Designing a nanobody against a bacterial TfoX N-terminal domain

How can one small protein cover exposed methionines and aromatic rings while accommodating the lysines and arginine beside them? Greasy side chains favor burial, whereas charged ones need water or a polar partner. Our target, a bacterial TfoX N-terminal domain-containing protein, presents both at one site.

Target sequence: MPYNKEIEDRIDALIRTWPNIDKKKMFGGICYLINGNMCFGIWKDYLIVRASVETTGKKLQEKHVKPFDITGKPMKGWFMVEQEGWRTPEDLGVWLTIGKDFALTLPEK

Starting nanobody sequence: QVQLQESGGGLVQAGGSLRLSCAASGNIDDDPAMGWYRQAPGKEREFVAAILVGDDTFYADSVKGRFTISRDNAKNTVYLQMNSLKPEDTAVYYCASLFRDYWGQGTQVTVSS

A model of the two together, with the target as the first chain:
């Protein structure tokens, strides 16, 4: 498995009661989707988060937040967070909620 | 192991269209991100388009509005529909599995003026 399983366990513990979340294990990571729209995920040791372009721009100014650039260039509306940025369950929960709230604004797929 | 093979390249006049296909030996439904890249002679390989597991798509500014990436999971195939082709689009086009860092052999696209 090319991603950190401990991250998966921590996410699953926090979202246990969240409705309409699908988890899809994939090559190289895990994707969490609400109504067919990706909200957050895991790649290597990074937490991947989807948000509005505006929220993403603000969060990229914070420590431990980096552009999500798997394509070779930053993807607007997506960022990743190093482990230092979500050491506590409270900090992790904030990031997960950001992804959830944005995904809920999108049409169901 | 996923193996990727591109097809559909060729010679086309400016303004024309081509559809590239990328056949995968493995199940692409389990792949978080598939993409197309291109490399012209003497230039660095550049990003063209990507499609994610949720079917969100991303495009380089130079191709936005002209190219469309799509996939058919039943056929294990990713497509790049290229319309309104320009001589500047001339390159070898590569299909990639981004999270797994696997690449196809490439297919040549040549756009004549």
């Amino acid at each position: 498995m090319p991603y950190n399983k401990e991250i998966e366990d921590r996410i699953d513990a926090l979202i246990r009661t969240w409705p309409n979340i699908d988890k899809k294990k994939m090559f190289g990571g895990i994707c969490y989707l609400i109504n067919g729209n990706m909200c957050f995920g895991i790649w290597k040791d990074y937490l991947i988060v989807r948000a509005s372009v505006e929220t993403t721009g603000k969060k990229l100014q914070e420590k431990h937040v980096k552009p999500f650039d798997i394509t070779g260039k930053p993807m607007k509306g997506w960022f990743m967070v190093e482990q230092e940025g979500w050491r506590t369950p409270e900090d992790l929960g904030v990031w997960l909620t950001i992804g959830k709230d944005f995904a809920l604004t999108l049409p169901e797929k | 192991q996923v193996q990727l093979q591109e097809s559909g390249g060729g010679l086309v006049q400016a303004g024309g269209s081509l559809r590239l296909s990328c056949a995968a030996s493995g199940n692409i439904d389990d792949d978080p991100a598939m993409g197309w890249y291109r490399q012209a002679p003497g230039k660095e390989r550049e990003f063209v388009a990507a499609i994610l597991v949720g079917d969100d798509t991303f495009y380089a500014d130079s191709v936005k509005g002209r190219f469309t990436i799509s996939r058919d999971n039943a056929k294990n195939t990713v497509y790049l529909q290229m319309n309104s082709l320009k001589p500047e689009d001339t390159a070898v086009y590569y299909c990639a599995s981004l999270f797994r860092d696997y690449w196809g052999q490439g297919t040549q696209v040549t756009v004549s003026s």

All structures and outcomes here are computed, and none is measured in a laboratory. Numbering is sequential along each chain and follows no antibody scheme. Every replacement is in the nanobody, whose binding loops are CDR1, CDR2 and CDR3. Each mutant is made from and compared with the baseline, the best design so far.

1. How do arginine in place of Asp56 and tryptophan in place of Tyr59 affect affinity? Predicted affinity falls sharply, and no reliable pose emerges. In CDR2, Asp56 forms salt bridges with target Arg50 and Lys109, while Tyr59 has no steady contact. Arginine probably turns attraction into repulsion, although the tryptophan may also contribute.

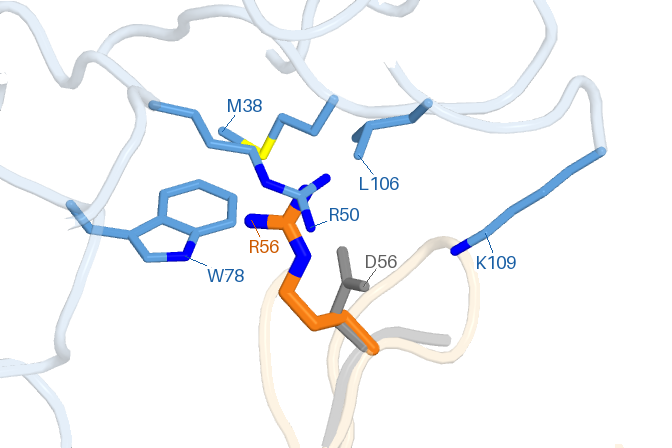
Arginine (orange) in place of Asp56 (gray) is overlaid on the baseline pose near target Arg50, Trp78 and Lys109 (blue). The close-ups each come from a single predicted structure, whose polar contacts are dashed; the text counts only contacts that most of the models share.

2. Is the mutant with leucine in place of Phe58 expected to keep, gain or lose binding? It is expected to keep it, and the baseline stands. This CDR2 ring lies against target Met75 and Trp78. Leucine retains only Met75, suggesting that the ring's contact with Trp78 is dispensable.

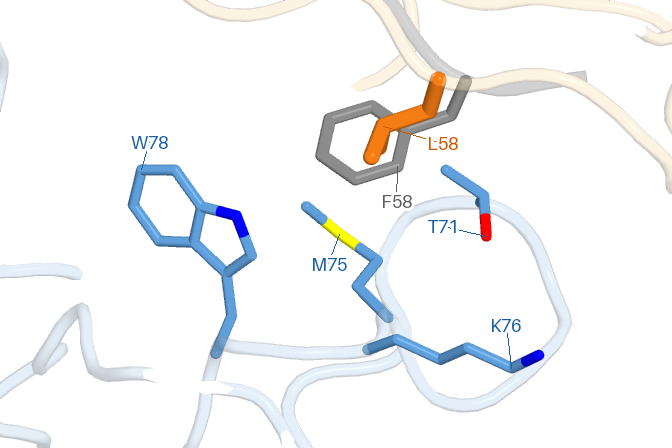
Leucine in place of Phe58 appears with target Met75 and Trp78.

3. Is it true that glutamine in place of Asp29 would impair recognition? No, predicted recognition stays steady, and the baseline is unchanged. In CDR1, Asp29 makes a salt bridge and a backbone hydrogen bond with target Lys24. Glutamine loses both and merely grazes target Met26, so that charge pair seems to add little.

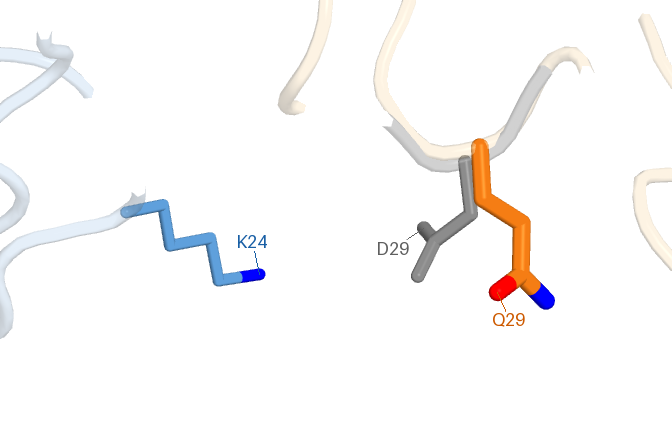
Glutamine in place of Asp29 appears with target Lys24.

4. What do asparagine in place of Asp30 and valine in place of Asp56 do to affinity? Computed affinity decreases. Asparagine preserves CDR1's backbone hydrogen bond with target Phe27 but loses the packing there. Valine meets target Trp78 and gives up both salt bridges. The lost charge pairing is a plausible cause, though neither replacement is tested alone.

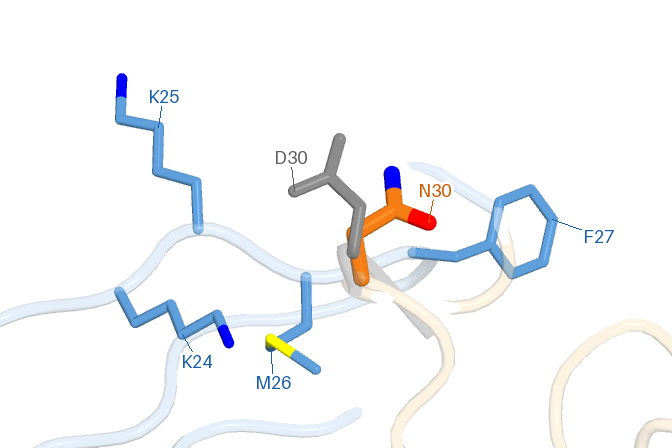
Asparagine in place of Asp30 is shown beside target Lys24 through Phe27.

5. With tryptophan in place of Asp56 and phenylalanine in place of Arg100, should binding hold, rise or fall? It is predicted to fall steeply, with no dependable pose. The replacements remove the acid paired with target Arg50 and Lys109 and alter a CDR3 residue resting on target Phe27. An indole ring offers those charges no salt bridge.

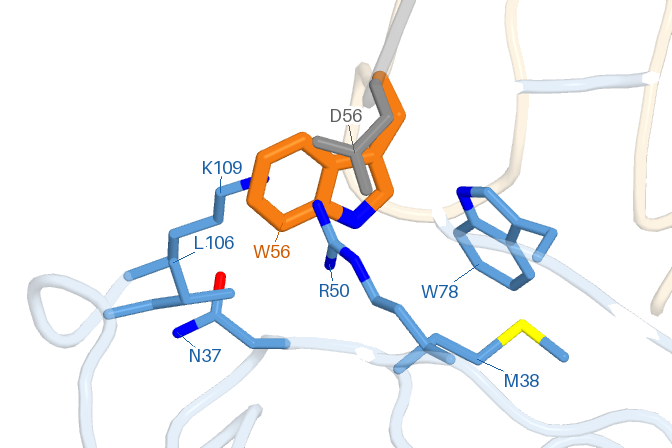
Tryptophan in place of Asp56 is overlaid on the baseline pose near target Arg50 and Lys109.

6. Would valine in place of Asp29, proline in place of Val53, tyrosine in place of Phe58 and glutamate in place of Asp101 impair recognition? No, predicted recognition improves, and this mutant becomes the baseline. Val29 leaves target Lys24 to lie along Lys25, Met26 and Phe27. In CDR2, Pro53 adds target Met38 to valine's contacts with Met26 and Cys31. Tyr58 keeps target Met75 and hydrogen-bonds to Trp78. In CDR3, Glu101 hydrogen-bonds to target Trp43, where the shorter aspartate has no steady partner. The pose also shifts, bringing framework Val2 and Ala24 against target Phe27 and breaking that residue's backbone bond with nanobody Asp30. Broader nonpolar coverage may explain the gain, but no single replacement can take credit.

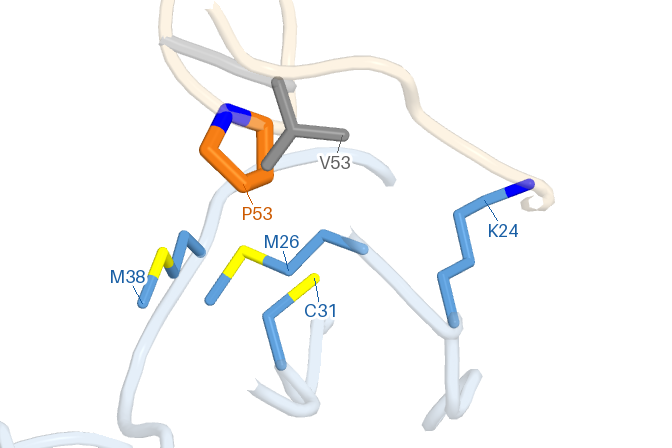
Proline in place of Val53 appears with target Met26, Cys31 and Met38.

7. How does serine in place of Ala50 affect affinity? No discernible effect is predicted, so alanine stays. Both small side chains only brush target Ile70 from CDR2, and the added hydroxyl finds no evident partner on the target.

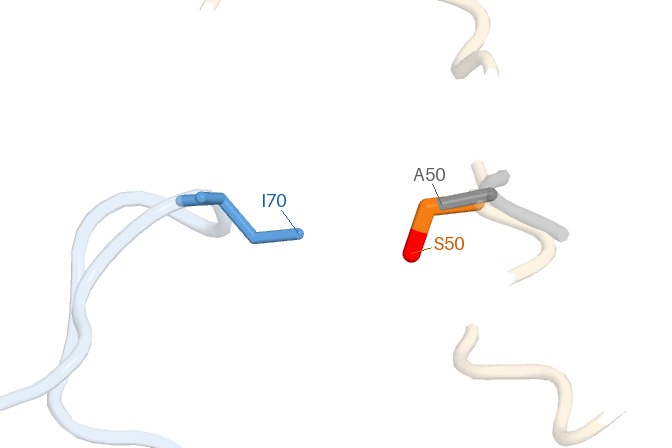
Serine in place of Ala50 is shown beside target Ile70.

8. Is binding kept, gained or lost with aspartate in place of Met34, phenylalanine in place of Leu52, tryptophan in place of Gly54 and arginine in place of Phe99? A large loss is expected, and the pose becomes uncertain. In the baseline, Met34 touches target Phe27, Leu52 touches target Trp78, and the Gly54 backbone bonds to target Lys109. Phe99 nestles among target Met26, Trp43, Ile48 and Phe68. Charges in these greasy places are probably costly, and the added bulk may crowd CDR2.

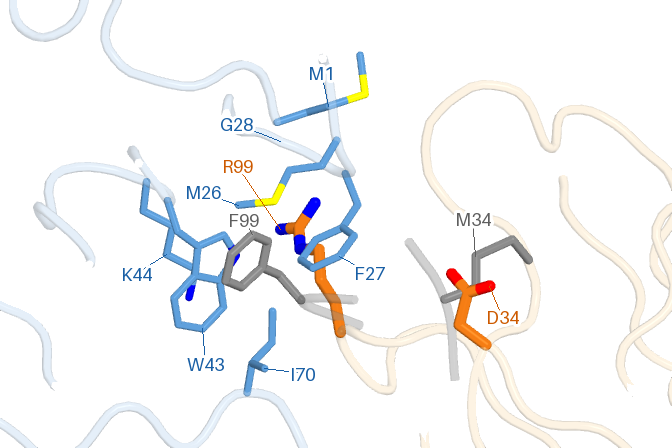
Arginine in place of Phe99 and aspartate in place of Met34 appear with target Met26, Phe27 and Trp43.

9. Is it true that phenylalanine in place of Asp56 and leucine in place of Arg100 would impair recognition? Yes, modelled recognition weakens. Phe56 trades two salt bridges for packing against target Arg50, Met75 and Trp78. Leu100 trades a hydrogen bond to the backbone of target Asp69 for contact with Phe27. The new packing apparently fails to repay the lost polar bonds.

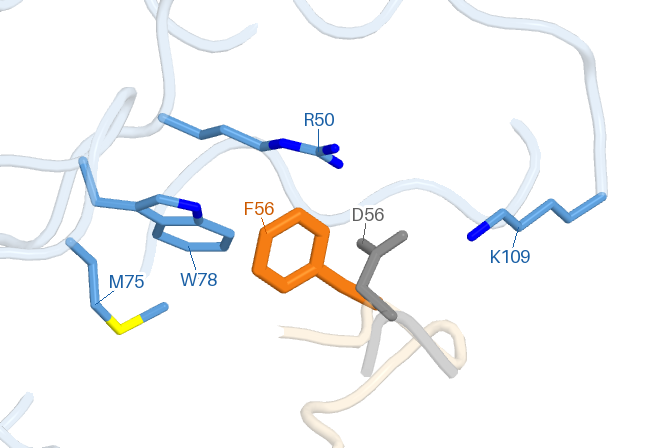
Phenylalanine in place of Asp56 appears with target Arg50, Met75, Trp78 and Lys109.

10. What does serine in place of Ala33 do to affinity? Predicted affinity increases, and Ser33 joins the baseline. Either residue only skims target Met26 and Phe27, so direct contacts do not explain the gain. Nearby, nanobody Asp31 picks up target Met26 and Cys31, hinting that CDR1 settles differently.

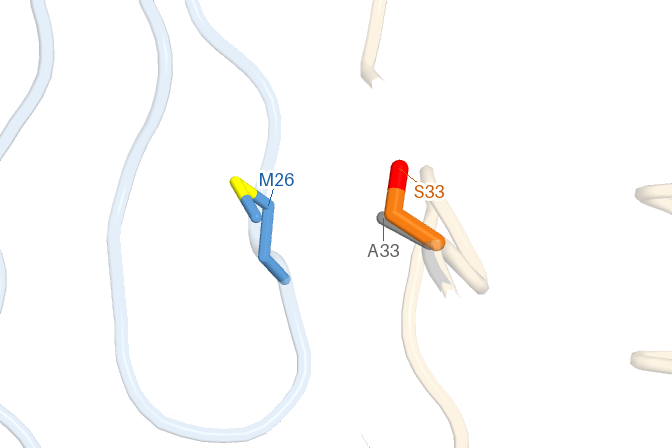
Serine in place of Ala33 is shown beside target Met26.

11. Should the mutant with leucine in place of both Pro32 and Ser33 keep, gain or lose binding? It is predicted to lose a great deal. Leu32 still meets target Phe27, and Leu33 now presses on target Met26. However, neighboring contacts rearrange: nanobody Val29 loses target Lys25, and Asp31 loses target Met26 while gaining a salt bridge to Lys24. Extra bulk or the loss of proline's rigidity may distort CDR1.

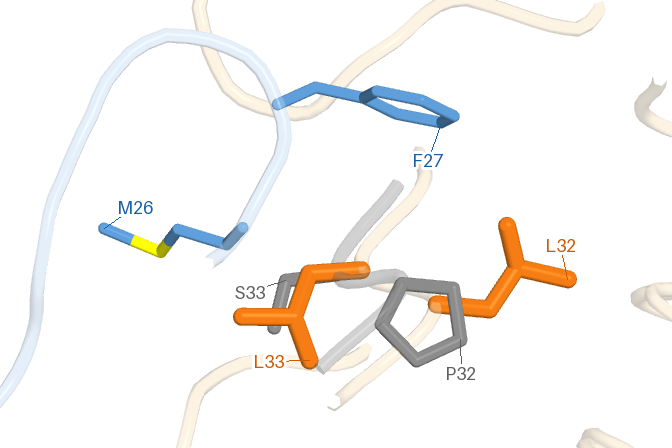
Leucines in place of Pro32 and Ser33 appear with target Met26 and Phe27.

12. Would leucine in place of Tyr58 and methionine in place of Leu98 impair recognition? No, computed recognition improves, and both enter the baseline. Leu58 keeps target Met75 but gives up the hydrogen bond to Trp78. In CDR3, Met98 keeps target Met26 and exchanges Ile70 for Phe68. Flexible methionine may fit this nonpolar patch better, though the gain belongs to the pair.

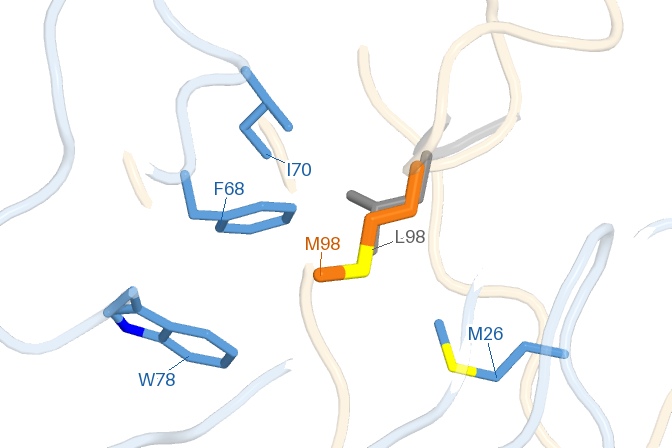
Methionine in place of Leu98 appears with target Met26, Phe68 and Ile70.

13. How does leucine in place of Ile28 affect affinity? Predicted affinity is about the same, so isoleucine stays. Both isomers make only glancing contact with target Phe27, consistent with a CDR1 position at the edge of the interface.

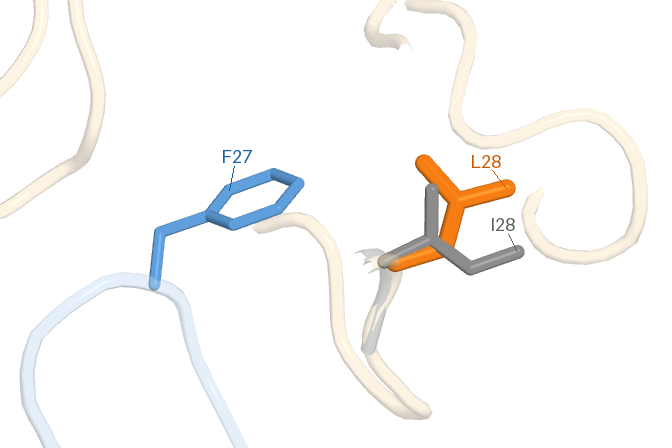
Leucine in place of Ile28 is shown beside target Phe27.

14. With glutamate in place of Ser97 and leucine in place of Phe99, should binding hold, rise or fall? It is expected to fall sharply. Glu97 still touches target Phe27, but brings a charge beside the ring. Leu99 retains target Gly28 and Trp43 while losing Met26 and Phe68. Either the charge or the reduced packing could undermine CDR3.

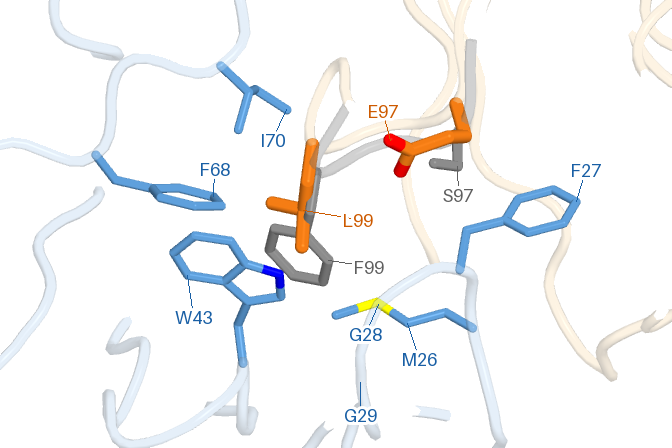
Leucine in place of Phe99 and glutamate in place of Ser97 appear with target Phe27, Trp43 and Phe68.

15. Is it true that tryptophan in place of Leu58 would impair recognition? No, predicted recognition holds steady, and leucine stays. Tryptophan rests on target Met75, like every residue tried here. Elsewhere, nanobody Asp56 loses its bridge to target Lys109, perhaps offset by new packing against target Ile70 and Trp78.

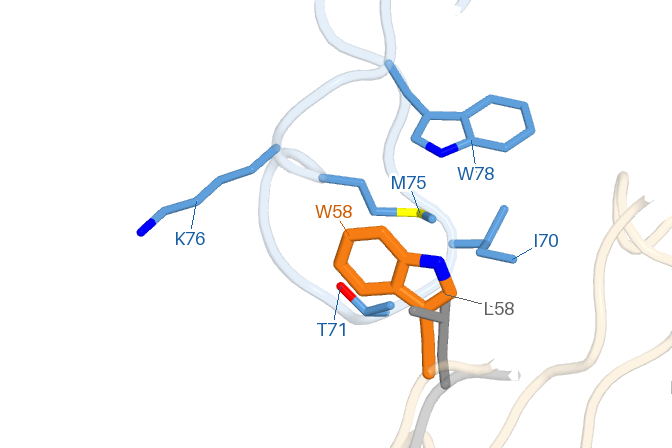
Tryptophan in place of Leu58 appears with target Ile70, Met75 and Trp78.

16. What do threonine in place of Phe99 and methionine in place of Tyr102 do to affinity? Modelled affinity drops greatly. Met102 preserves tyrosine's contact with target Phe27, but the small, polar Thr99 no longer reaches target Met26 or Phe68. The resemblance to mutant 14 suggests that the Phe99 ring matters, although neither mutant isolates it.

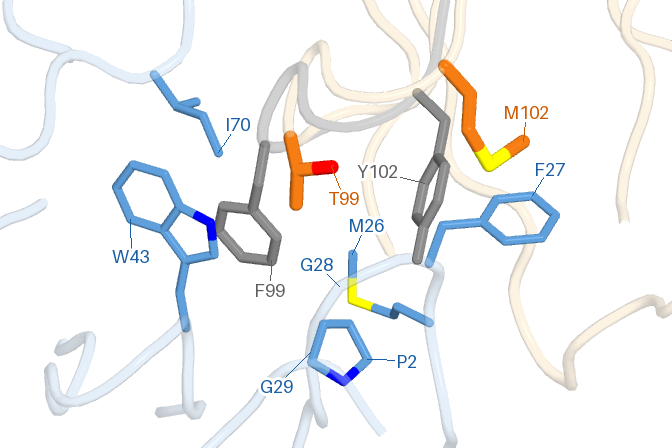
Threonine in place of Phe99 and methionine in place of Tyr102 appear with target Met26, Phe27 and Trp43.

17. Is binding kept, gained or lost with alanine in place of Ser33, glutamate in place of Ala50, alanine in place of Gly54 and tyrosine in place of Met98? A heavy loss is predicted, with no trustworthy pose. The helpful serine is gone, and a charge arrives near target Ile70. Alanine may strain the backbone that bonds to target Lys109, while tyrosine may crowd target Met26 and Phe68. These effects cannot be separated.

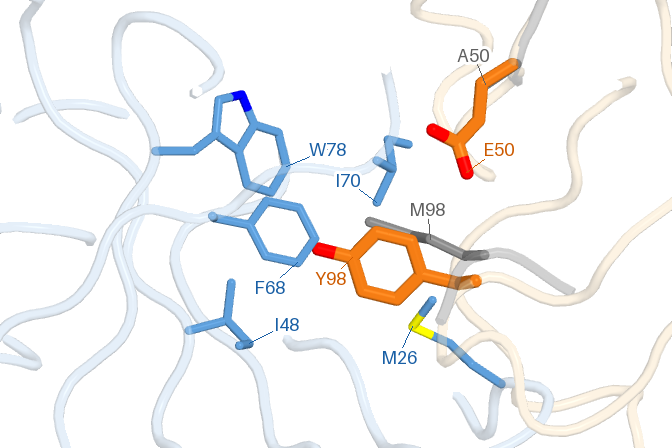
Tyrosine in place of Met98 and glutamate in place of Ala50 are overlaid on the baseline pose near target Met26, Phe68 and Ile70.

18. Would glycine in place of Asp31, glutamine in place of Asp56, valine in place of Phe99 and phenylalanine in place of Tyr102 impair recognition? Yes, predicted recognition suffers badly, and the nanobody cannot be placed reliably. In the baseline, Asp31 touches target Lys24, Met26 and Cys31 and bonds to the Lys25 backbone, an arrangement glycine could loosen. The acid at 56 and the ring at 99 also disappear, probably mattering more than the hydroxyl lost beside target Phe27.

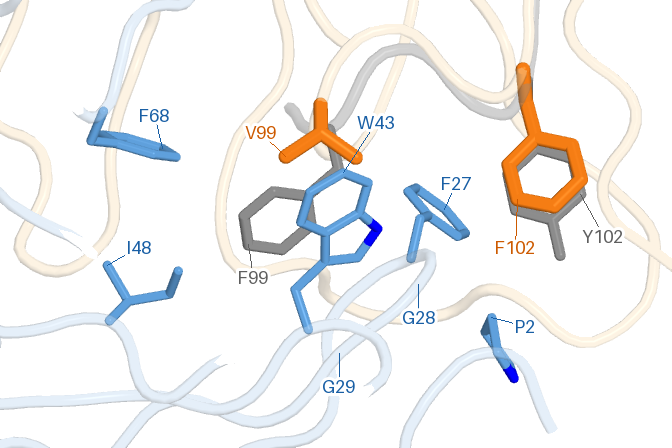
Valine in place of Phe99 and phenylalanine in place of Tyr102 are overlaid on the baseline pose near target Phe27, Trp43 and Phe68.

19. How do glutamate in place of Asp30, isoleucine in place of Gly54, proline in place of Asp56 and leucine in place of Phe99 affect affinity? Computed affinity decreases greatly, leaving no convincing pose. In the baseline, Asp30 hydrogen-bonds to the backbone of target Lys25, and Gly54 and Asp56 both engage target Lys109. Altering these while shrinking Phe99 probably disturbs all three loops.

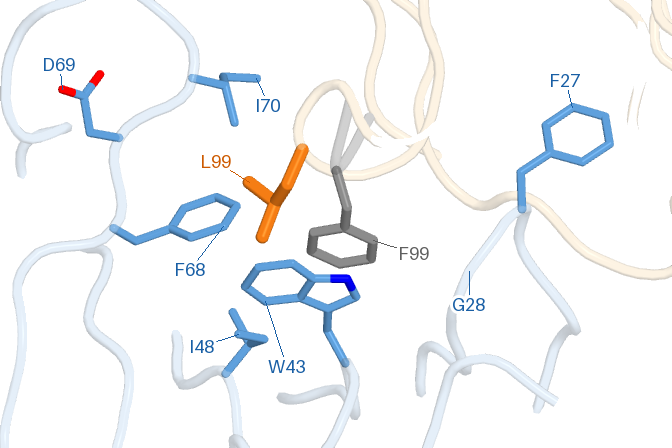
Leucine in place of Phe99 is overlaid on the baseline pose near target Gly28, Trp43 and Phe68.

The best design is mutant 12, predicted to bind far better than the starting nanobody. Its new residues are Val29, Ser33, Pro53, Leu58, Met98 and Glu101.

Final sequence: QVQLQESGGGLVQAGGSLRLSCAASGNIVDDPSMGWYRQAPGKEREFVAAILPGDDTLYADSVKGRFTISRDNAKNTVYLQMNSLKPEDTAVYYCASMFREYWGQGTQVTVSS

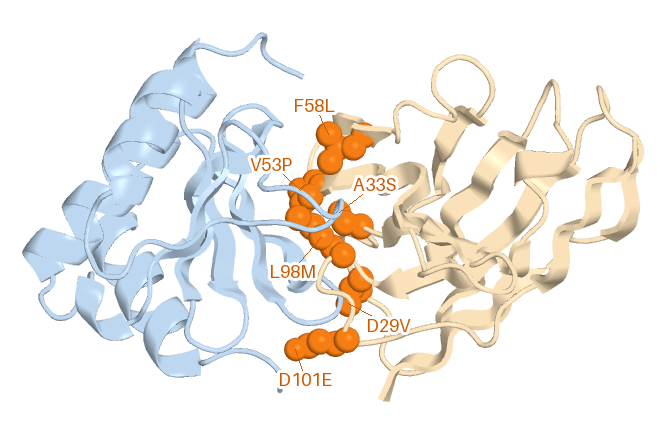
The final complex shows the target in pale blue and the nanobody in pale orange, with side chains that differ from the start as orange spheres.

For this target, the predictions favor a nonpolar center with polar partners at its edges. In the center, nanobody Phe99 supplies a ring against target Met26, Trp43 and Phe68, supported by flexible Met98, while compact Pro53 covers target Met26, Cys31 and Met38. Nanobody Val29, Pro32, Met34 and Tyr102 help enclose target Phe27.

At the edges, the predictions favor aspartate at nanobody position 56 facing target Arg50 and Lys109, with glycine at 54 alongside. Nanobody Asp30 and Asp31 bond to the backbone of target Lys25, Glu101 bonds to target Trp43, and serine is preferred to alanine at 33. Position 58 accepts several sizable hydrophobic or aromatic side chains.

The changes to avoid are removing the acid at 56, shrinking Phe99, putting charges against the greasy center, and adding bulk at 32, 33 or 54. Each of these warnings is an inference from mutants with several replacements.